Mutational analysis of a nanobody designed against PqqD

The target is bacterial coenzyme PQQ synthesis protein D (PqqD).

Target sequence: MKILKQLSKRKIVDDVILVPIGDTSLKLKGLITLNETGEFLWDRLPDAKDAAELADALAAEYEVDLKDALADVESFLSGLRELAII

Starting nanobody, numbered sequentially along the chain: EVQLLESGGGEVQPGGSLRLSCAASGFTFSSYAMSWYRQAPGKQREWVSYISTRGGTAYAESVKGRFTISRDNAKNTLYLQMSSLRAEDTAVYYCAKLNTPGKYSGLEYLPPVWGQGTLVTVKP

Modelled complex:
Amino acid sequence: MKILKQLSKRKIVDDVILVPIGDTSLKLKGLITLNETGEFLWDRLPDAKDAAELADALAAEYEVDLKDALADVESFLSGLRELAII
Amino acid sequence: EVQLLESGGGEVQPGGSLRLSCAASGFTFSSYAMSWYRQAPGKQREWVSYISTRGGTAYAESVKGRFTISRDNAKNTLYLQMSSLRAEDTAVYYCAKLNTPGKYSGLEYLPPVWGQGTLVTVKP
Repeated sequence: MKILKQLSKRKIVDDVILVPIGDTSLKLKGLITLNETGEFLWDRLPDAKDAAELADALAAEYEVDLKDALADVESFLSGLRELAII
Repeated sequence: EVQLLESGGGEVQPGGSLRLSCAASGFTFSSYAMSWYRQAPGKQREWVSYISTRGGTAYAESVKGRFTISRDNAKNTLYLQMSSLRAEDTAVYYCAKLNTPGKYSGLEYLPPVWGQGTLVTVKP
């Protein structure tokens, strides 16, 4: 899936944050935080074909039900779409 | 009503130091991540530094190693210690409260609420 915005990931003690850079910082002034599963999905997002592929990876890594994994993935992607990141 | 009042700006020579303060009121200070931003004349506002509710910190590459963000939750005060100041650090510095709407799985967007700003001028 294509990332449409320039963001710099920073890993700190308690958080992972995405910082808008370049042209993104003109329109998106806030920061984005990711939890552990959010970071997992973010790191795989460029290479993933669709939500189902991400959900398969999430369910396998965390040994959770695929239906729950898909719901989490779709919520995550909805957040990125609302911010026009994808 | 959220209020953020920055202070400590002023004129300084290259290589000098300043400490900025931000007095916060109208919210539970300890419950929110905070940031500093800056805006140079004729430029857009840019992120400088971040501090989490638990004290984790991050910095823009242009200030890393020279600036230190800190917070005193008992005094509802955010700080930015600036050292080794350069002409390119001249800007209005803004304290920012980062809101946490908590809407999506695994991801939060933290839009800033701004203070009034304090001017830092590093003489050429």

All structures and outcomes described here are computed predictions, and none has been tested experimentally.

1. For the S105L candidate, predicted affinity for the target falls relative to the starting sequence. Ser105, in the binder's CDR3 loop, rests against target Asp72 and forms a backbone hydrogen bond to target Ser75. Leucine keeps the first contact but loses the bond, which suggests that a branched aliphatic side chain sits poorly against this polar stretch of helix.

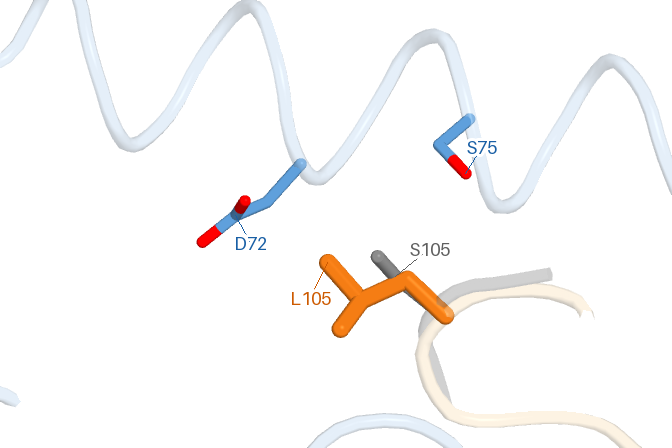
S105L beside target Asp72 and Ser75, with the old side chain in gray, the new one in orange and target residues in blue. Throughout, dashed lines are the polar contacts of just the one model drawn; the description keeps to bonds found in a majority of the models.

2. The combined CDR3 change K103I, S105P and L107Y is predicted to hurt binding severely. In the parent sequence, Lys103 forms a salt bridge with target Glu82, Ser105 bonds to target Ser75, and Leu107 occupies a hydrophobic patch formed by target Ile32, Leu34, Phe76, Gly79 and Leu80. The candidate cannot be placed reliably on the target, so its contacts are unknown, and no single mutation can be blamed.

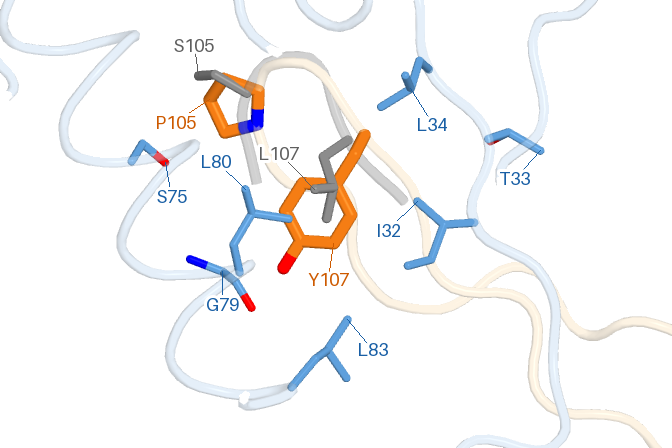
L107Y and S105P near target Ile32, Leu34, Ser75, Gly79 and Leu80.

3. L110F is likely a setback for modelled binding. Leu110 in CDR3 pairs its backbone with that of target Leu31 and lies against target Thr33, and phenylalanine does the same. The contacts do not explain the decline.

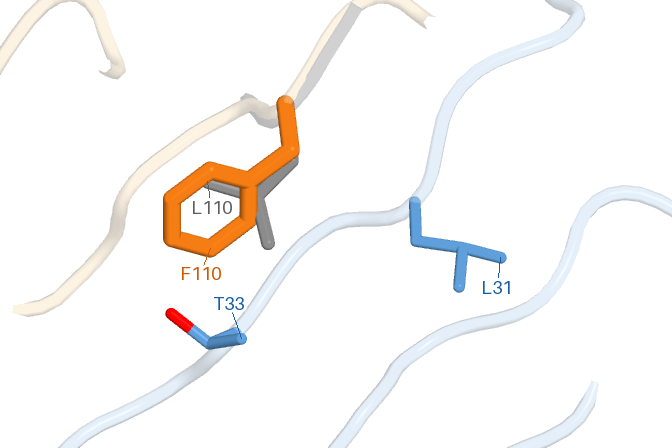
L110F with target Leu31 and Thr33.

4. With S105P alone, the interface is predicted to bind worse. Proline touches target Ser75 but gives up serine's backbone hydrogen bond to it, along with the packing on target Asp72. Proline has no amide hydrogen and restricts the backbone, and either property could account for the loss.

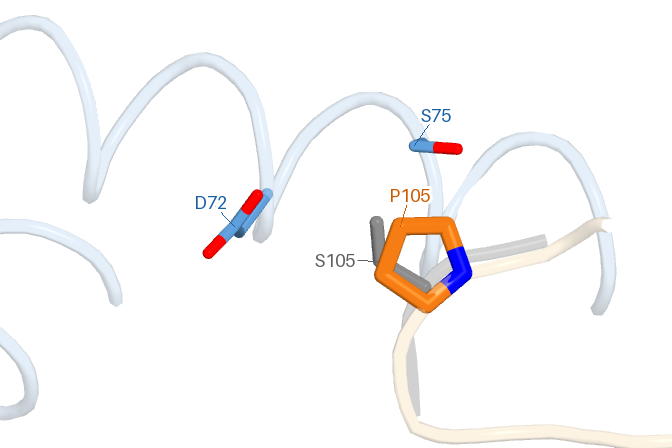
S105P with target Asp72 and Ser75.

5. S105H is expected to favor complex formation. Histidine preserves both the packing on target Asp72 and the backbone bond to target Ser75, and adds a hydrogen bond to target Thr37. Given the results with leucine and proline, this site appears to suit a polar side chain that reaches further without disturbing the backbone. The candidate becomes the parent sequence.

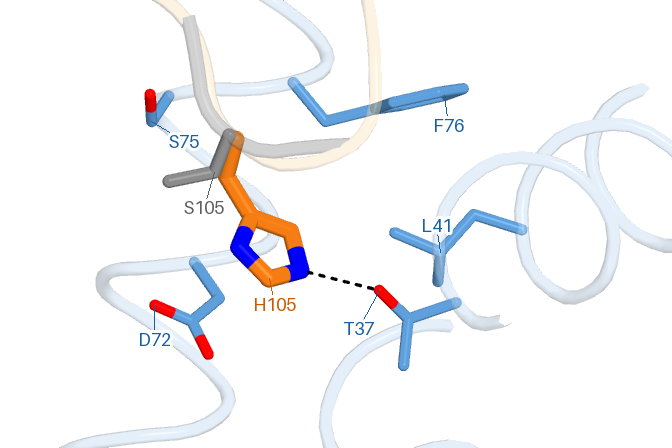
S105H among target Thr37, Leu41, Asp72, Ser75 and Phe76.

6. For the candidate combining S52E, L98I and L107F, computed affinity drops below that of the parent sequence. In CDR2, Ser52 hydrogen-bonds to target Asp14, whereas glutamate bonds to the backbone of target Val13, Asp14 and Asp15 and brings its negative charge near both aspartates. In CDR3, residue 98 remains at the margin of the interface, and Phe107 gains target Gly79 but loses target Leu34. Hydrogen bonds from the binder's framework to target Lys29 also disappear. Charge repulsion may contribute, although the three effects cannot be separated here.

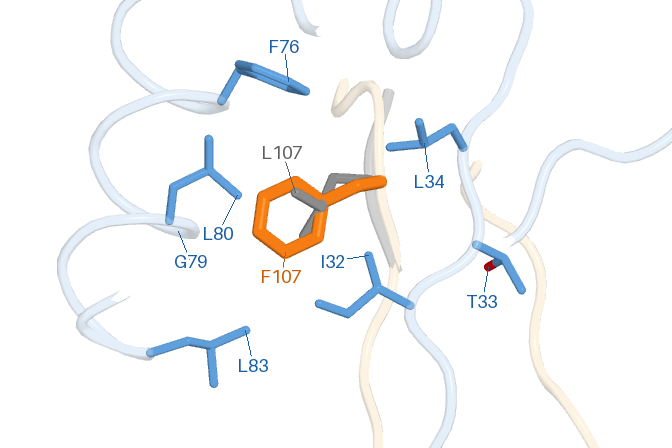
L107F near target Ile32, Leu34, Phe76, Gly79 and Leu80.

7. The G56Y mutation hurts predicted binding. Gly56 in CDR2 only grazes target Ile12 and Asp14. Tyrosine packs against target Ile12 and Val13, but the hydrogen bonds from binder Tyr50 to target Asp15 and from binder Ser52 to target Asp14 are lost. The added bulk seems to disrupt polar contacts worth more than the new packing.

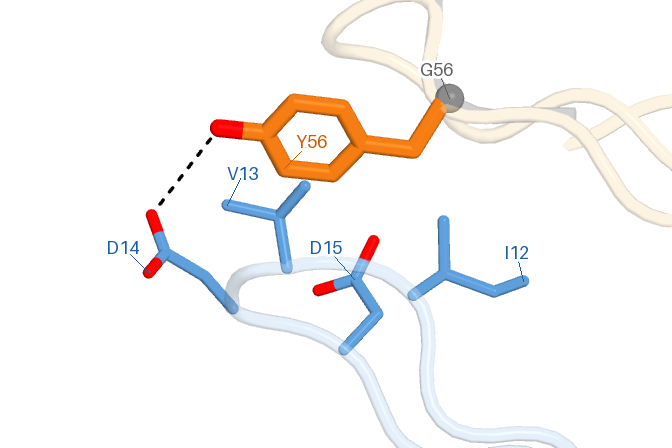
G56Y beside target Ile12, Val13, Asp14 and Asp15.

8. L110P is predicted to be a major setback. Binder Leu110 contacts target Leu31 and Thr33 and shares a backbone hydrogen bond with the former, while the proline candidate has no dependable bound arrangement. A plausible cause is that proline, lacking an amide hydrogen, interrupts the pairing of CDR3 with the target strand.

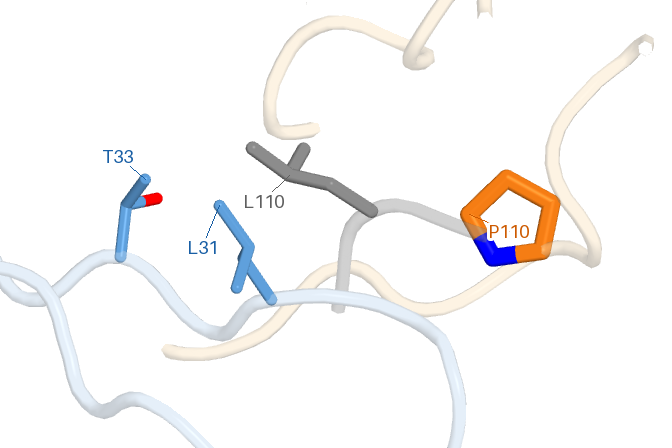
L110P superimposed on the parent sequence's pose, with target Leu31 and Thr33.

9. For the G106H candidate, the modelled interface binds worse. Histidine retains this CDR3 glycine's backbone bond with target Asn35, adds packing on target Gly38, Asp72 and Phe76, and hydrogen-bonds to target Thr37. However, binder His105 exchanges its own bond to that threonine for a backbone bond to target Asn35, and binder Tyr104 loses contact with target Ser75 and Ser78. A side chain here may gain contacts only by displacing its neighbors.

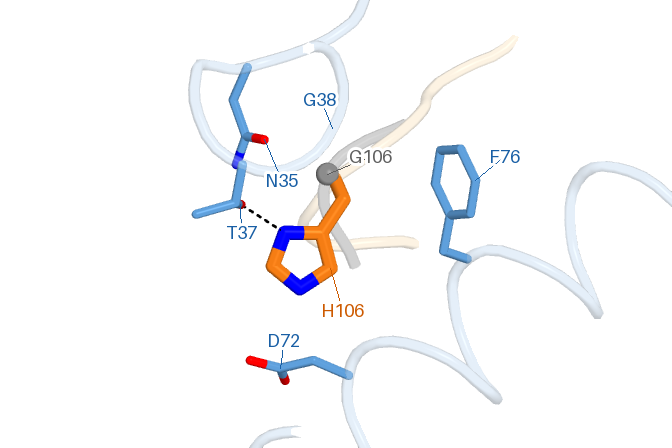
G106H among target Asn35, Thr37, Gly38, Asp72 and Phe76.

10. P112D is expected to disfavor complex formation strongly. Pro112, near the end of CDR3, lies against target Lys29. Although aspartate could in principle pair with that lysine, no credible binding geometry emerges. The proline may matter both as a nonpolar surface and as a constraint on the loop.

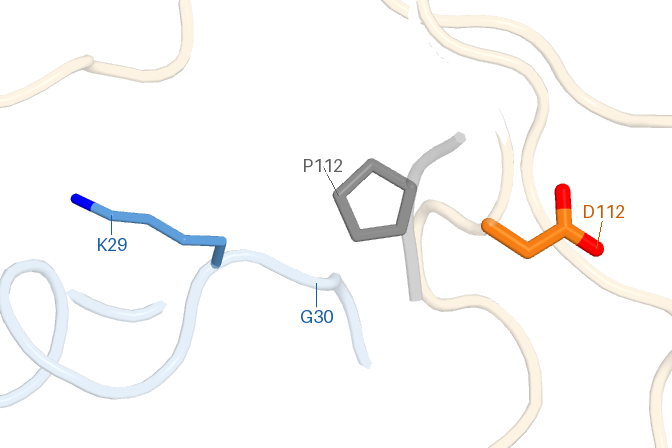
P112D superimposed on the parent sequence's pose, with target Lys29 and Gly30.

11. For the Y109L candidate, predicted affinity falls sharply. Tyr109 in CDR3 spans target Leu28, Gly30 and Leu83 and hydrogen-bonds to the backbone of that glycine. With leucine, the binder's position becomes uncertain. The site probably needs the reach of the ring, its hydroxyl, or both, and leucine offers neither.

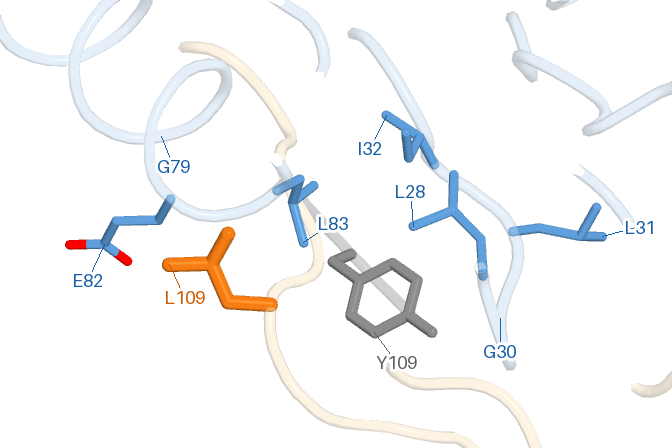
Y109L near target Leu28, Gly30, Ile32 and Leu83.

12. On its own, S52E is computed to hurt binding. In place of serine's hydrogen bond to target Asp14, glutamate packs against target Ile12, Asp14 and Asp15 and bonds to the backbone of both aspartates. Binder Arg54 stops packing on target Asp14, and binder Arg45 loses its backbone bond to target Lys29. Placing a carboxylate beside an acidic loop plausibly costs more than the added contacts return.

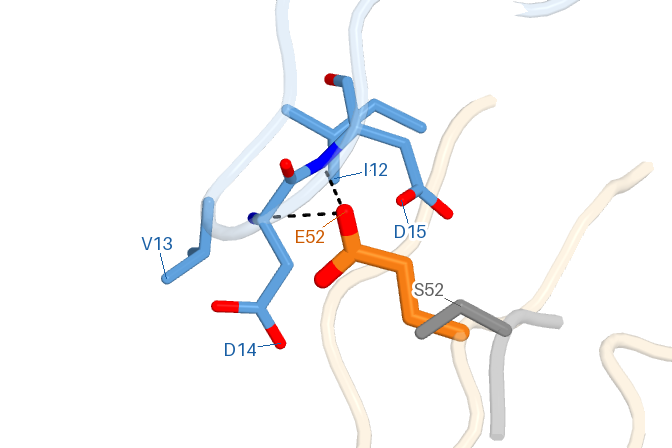
S52E beside target Ile12, Val13, Asp14 and Asp15.

13. L107V is likely a step back in predicted binding. Binder Leu107 reaches target Ile32, Leu34, Phe76 and Leu80, of which valine retains only Leu34 and Phe76. Nearby, binder His105 loses its bond to target Thr37. The shorter side chain appears to underfill the hydrophobic patch between the target's strand and helix.

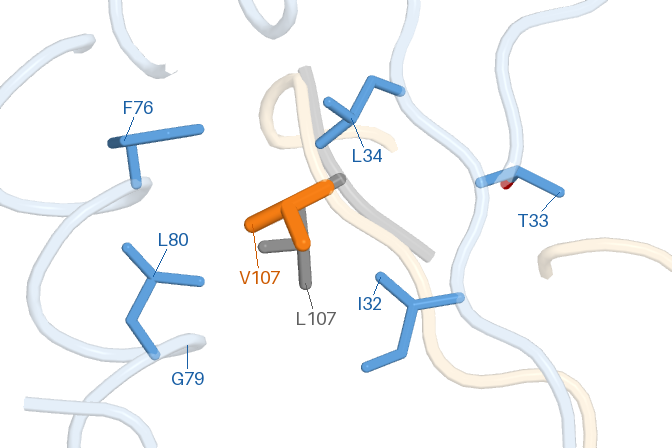
L107V near target Ile32, Leu34, Phe76 and Leu80.

14. With E108M, the interface is predicted to bind less well. Glu108 in CDR3 pairs with target Thr33 through the backbone, and methionine preserves that bond. The only contact lost is the backbone bond from framework Arg45 to target Lys29, so the local interactions offer no clear explanation.

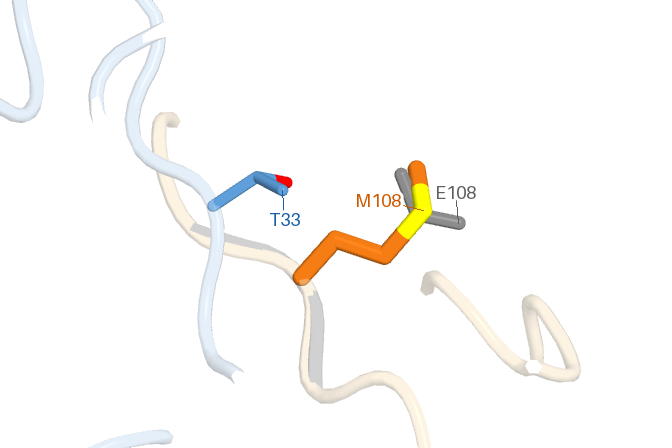
E108M with target Thr33.

15. L98Y is expected to disfavor complex formation markedly. Leu98, at the base of CDR3, only brushes target Leu31, whereas tyrosine presses on target Thr33. Binder Tyr109 gains a bond to the backbone of target Lys29, but binder Arg45 and Tyr59 lose their backbone bonds to target Lys29 and Arg10, respectively, and binder Tyr104 leaves target Ser75. Such scattered losses suggest that the large ring shifts the whole binder.

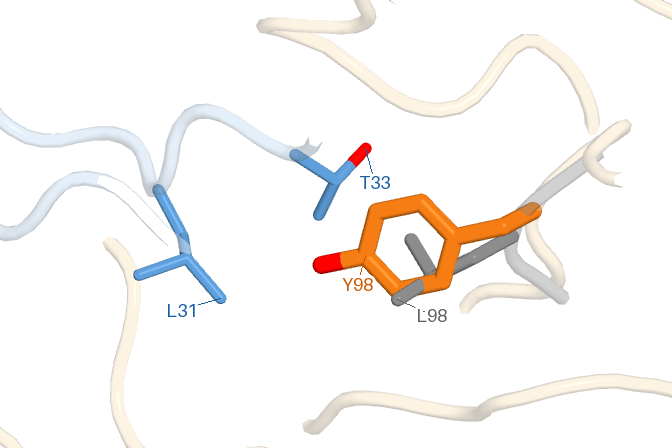
L98Y with target Leu31 and Thr33, the earlier binder superimposed on the new pose.

16. For the R54K candidate, predicted affinity stays about level. Arg54 in CDR2 engages target Asp14 through packing, a salt bridge and a hydrogen bond to its backbone, while lysine keeps only the packing. Those polar interactions may therefore contribute little net stability, as is common where water competes for them. The parent sequence retains arginine.

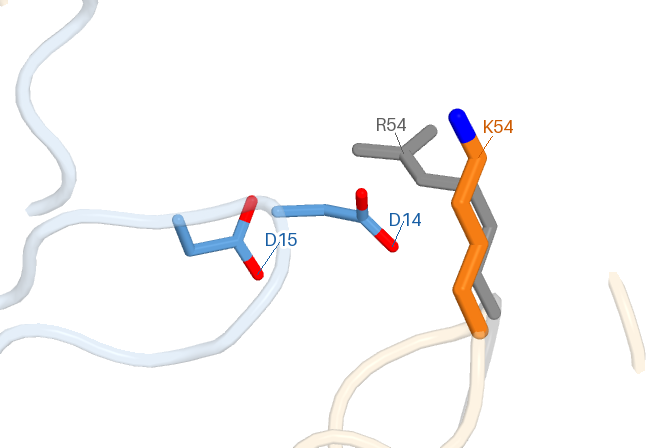
R54K beside target Asp14 and Asp15.

17. Together, S52E, L107F and P111E are predicted to help binding. Binder Phe107 keeps leucine's contacts with target Ile32, Leu34, Phe76 and Leu80 and extends to target Gly79 and Leu83. Binder Glu52 again bonds to the backbone of the acidic loop, close to like charges. In CDR3, Pro111 scarcely meets target Gly30, and its glutamate replacement makes no persistent contact. Since S52E alone is unfavorable, the gain presumably involves one or both of the other mutations. Fuller packing by phenylalanine is an attractive explanation, but candidate 6 also carries S52E and L107F and fares worse, so context evidently matters. All three mutations enter the parent sequence.

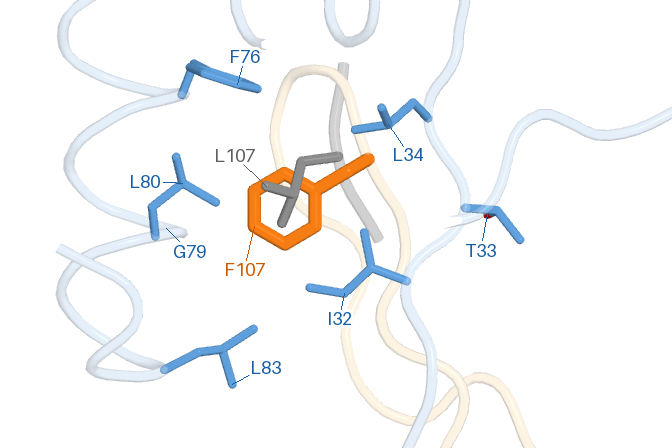
L107F among target Ile32, Leu34, Phe76, Gly79, Leu80 and Leu83.

18. P101G is likely an improvement in modelled binding. Neither proline nor glycine at this CDR3 position has lasting contact with the target, although packing on target Leu31 passes from binder Leu110 to binder Leu98. Direct contacts do not account for the gain, which may reflect a loop that is freer to settle into its bound shape. The mutation is carried forward.

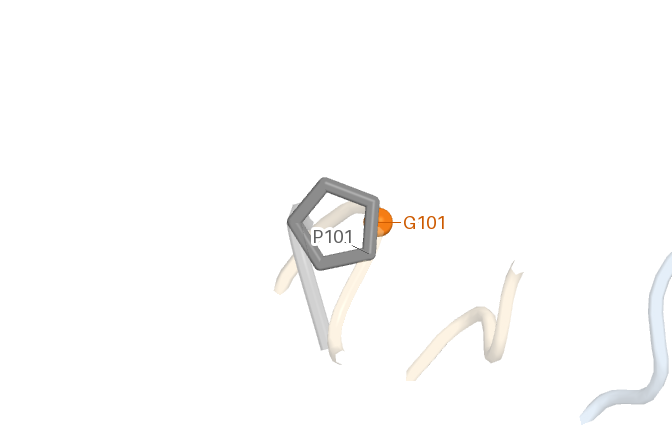
P101G, with no target residue near enough to be drawn.

19. For the candidate combining E52L, Y104A and L110I, the interface is predicted to bind far worse. In the parent sequence, Glu52 bonds to the backbone of target Asp14 and Asp15, Tyr104 covers target Gly79, Glu82 and Leu83, and Leu110 pairs with target Leu31. No trustworthy complex is obtained for the candidate. Lost hydrogen bonds, a missing aromatic ring and altered branching beside the strand could each contribute, and none is tested alone. The parent sequence is retained.

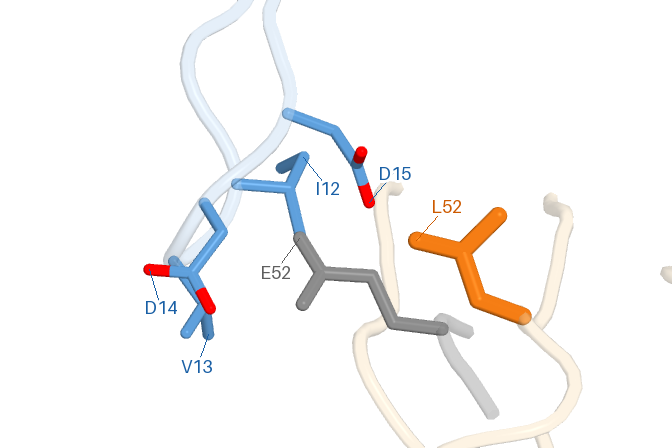
E52L beside target Ile12, Val13, Asp14 and Asp15.

The best design overall is candidate 18, which carries S52E, P101G, S105H, L107F and P111E. It is predicted to bind far better than the starting nanobody, and its interface is modelled with confidence.

Final sequence: EVQLLESGGGEVQPGGSLRLSCAASGFTFSSYAMSWYRQAPGKQREWVSYIETRGGTAYAESVKGRFTISRDNAKNTLYLQMSSLRAEDTAVYYCAKLNTGGKYHGFEYLEPVWGQGTLVTVKP

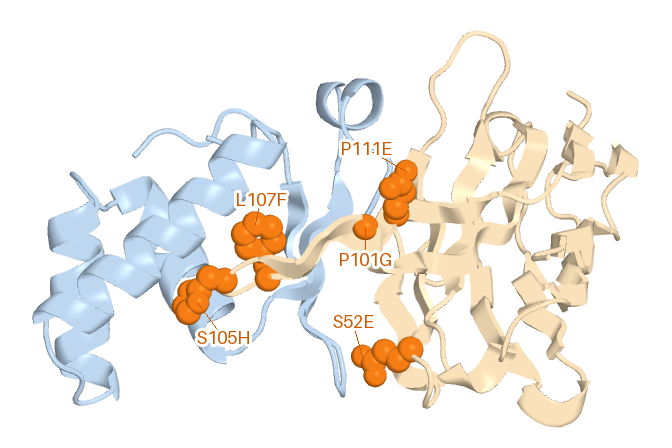
The final complex, with the target in pale blue, the binder in pale orange and side chains that differ from the start as orange spheres.

Taken together, the predictions favor a binder whose CDR3 pairs with the target strand while covering the adjacent helix. Binder Gly106, Glu108 and Leu110 make backbone bonds to target Asn35, Thr33 and Leu31, respectively, and each is preferred over the replacements tried, even those that preserve the bond. Binder position 107 calls for a large hydrophobic side chain, either leucine or, in the final context, phenylalanine. Tyrosine is favored at 109 and proline at 112, while binder Tyr104 lies along the helix, though its contribution is not isolated. Histidine is the best residue tried at 105, and in the final model it packs against target Asp72, Ser75 and Phe76 without its earlier hydrogen bonds. Away from the contact surface, glycine is favored over proline at 101.

Outside CDR3, binder Trp47 and Tyr50 supply aromatic packing against target Ile12, Ile17, Val19 and Leu31, and binder Tyr37 and Gln44 hydrogen-bond to target Lys29. The target's acidic loop is met by polar CDR2 residues, with arginine and lysine about equally acceptable at 54. Glutamate at 52 is present in the best design but is unfavorable alone, so it should not be read as beneficial in itself. In the binder, the predictions argue against proline at 105 or 110, leucine at 105 or 109, valine at 107, aspartate at 112, and bulky rings at 56, 98 or 106, where new contacts come at the expense of existing ones.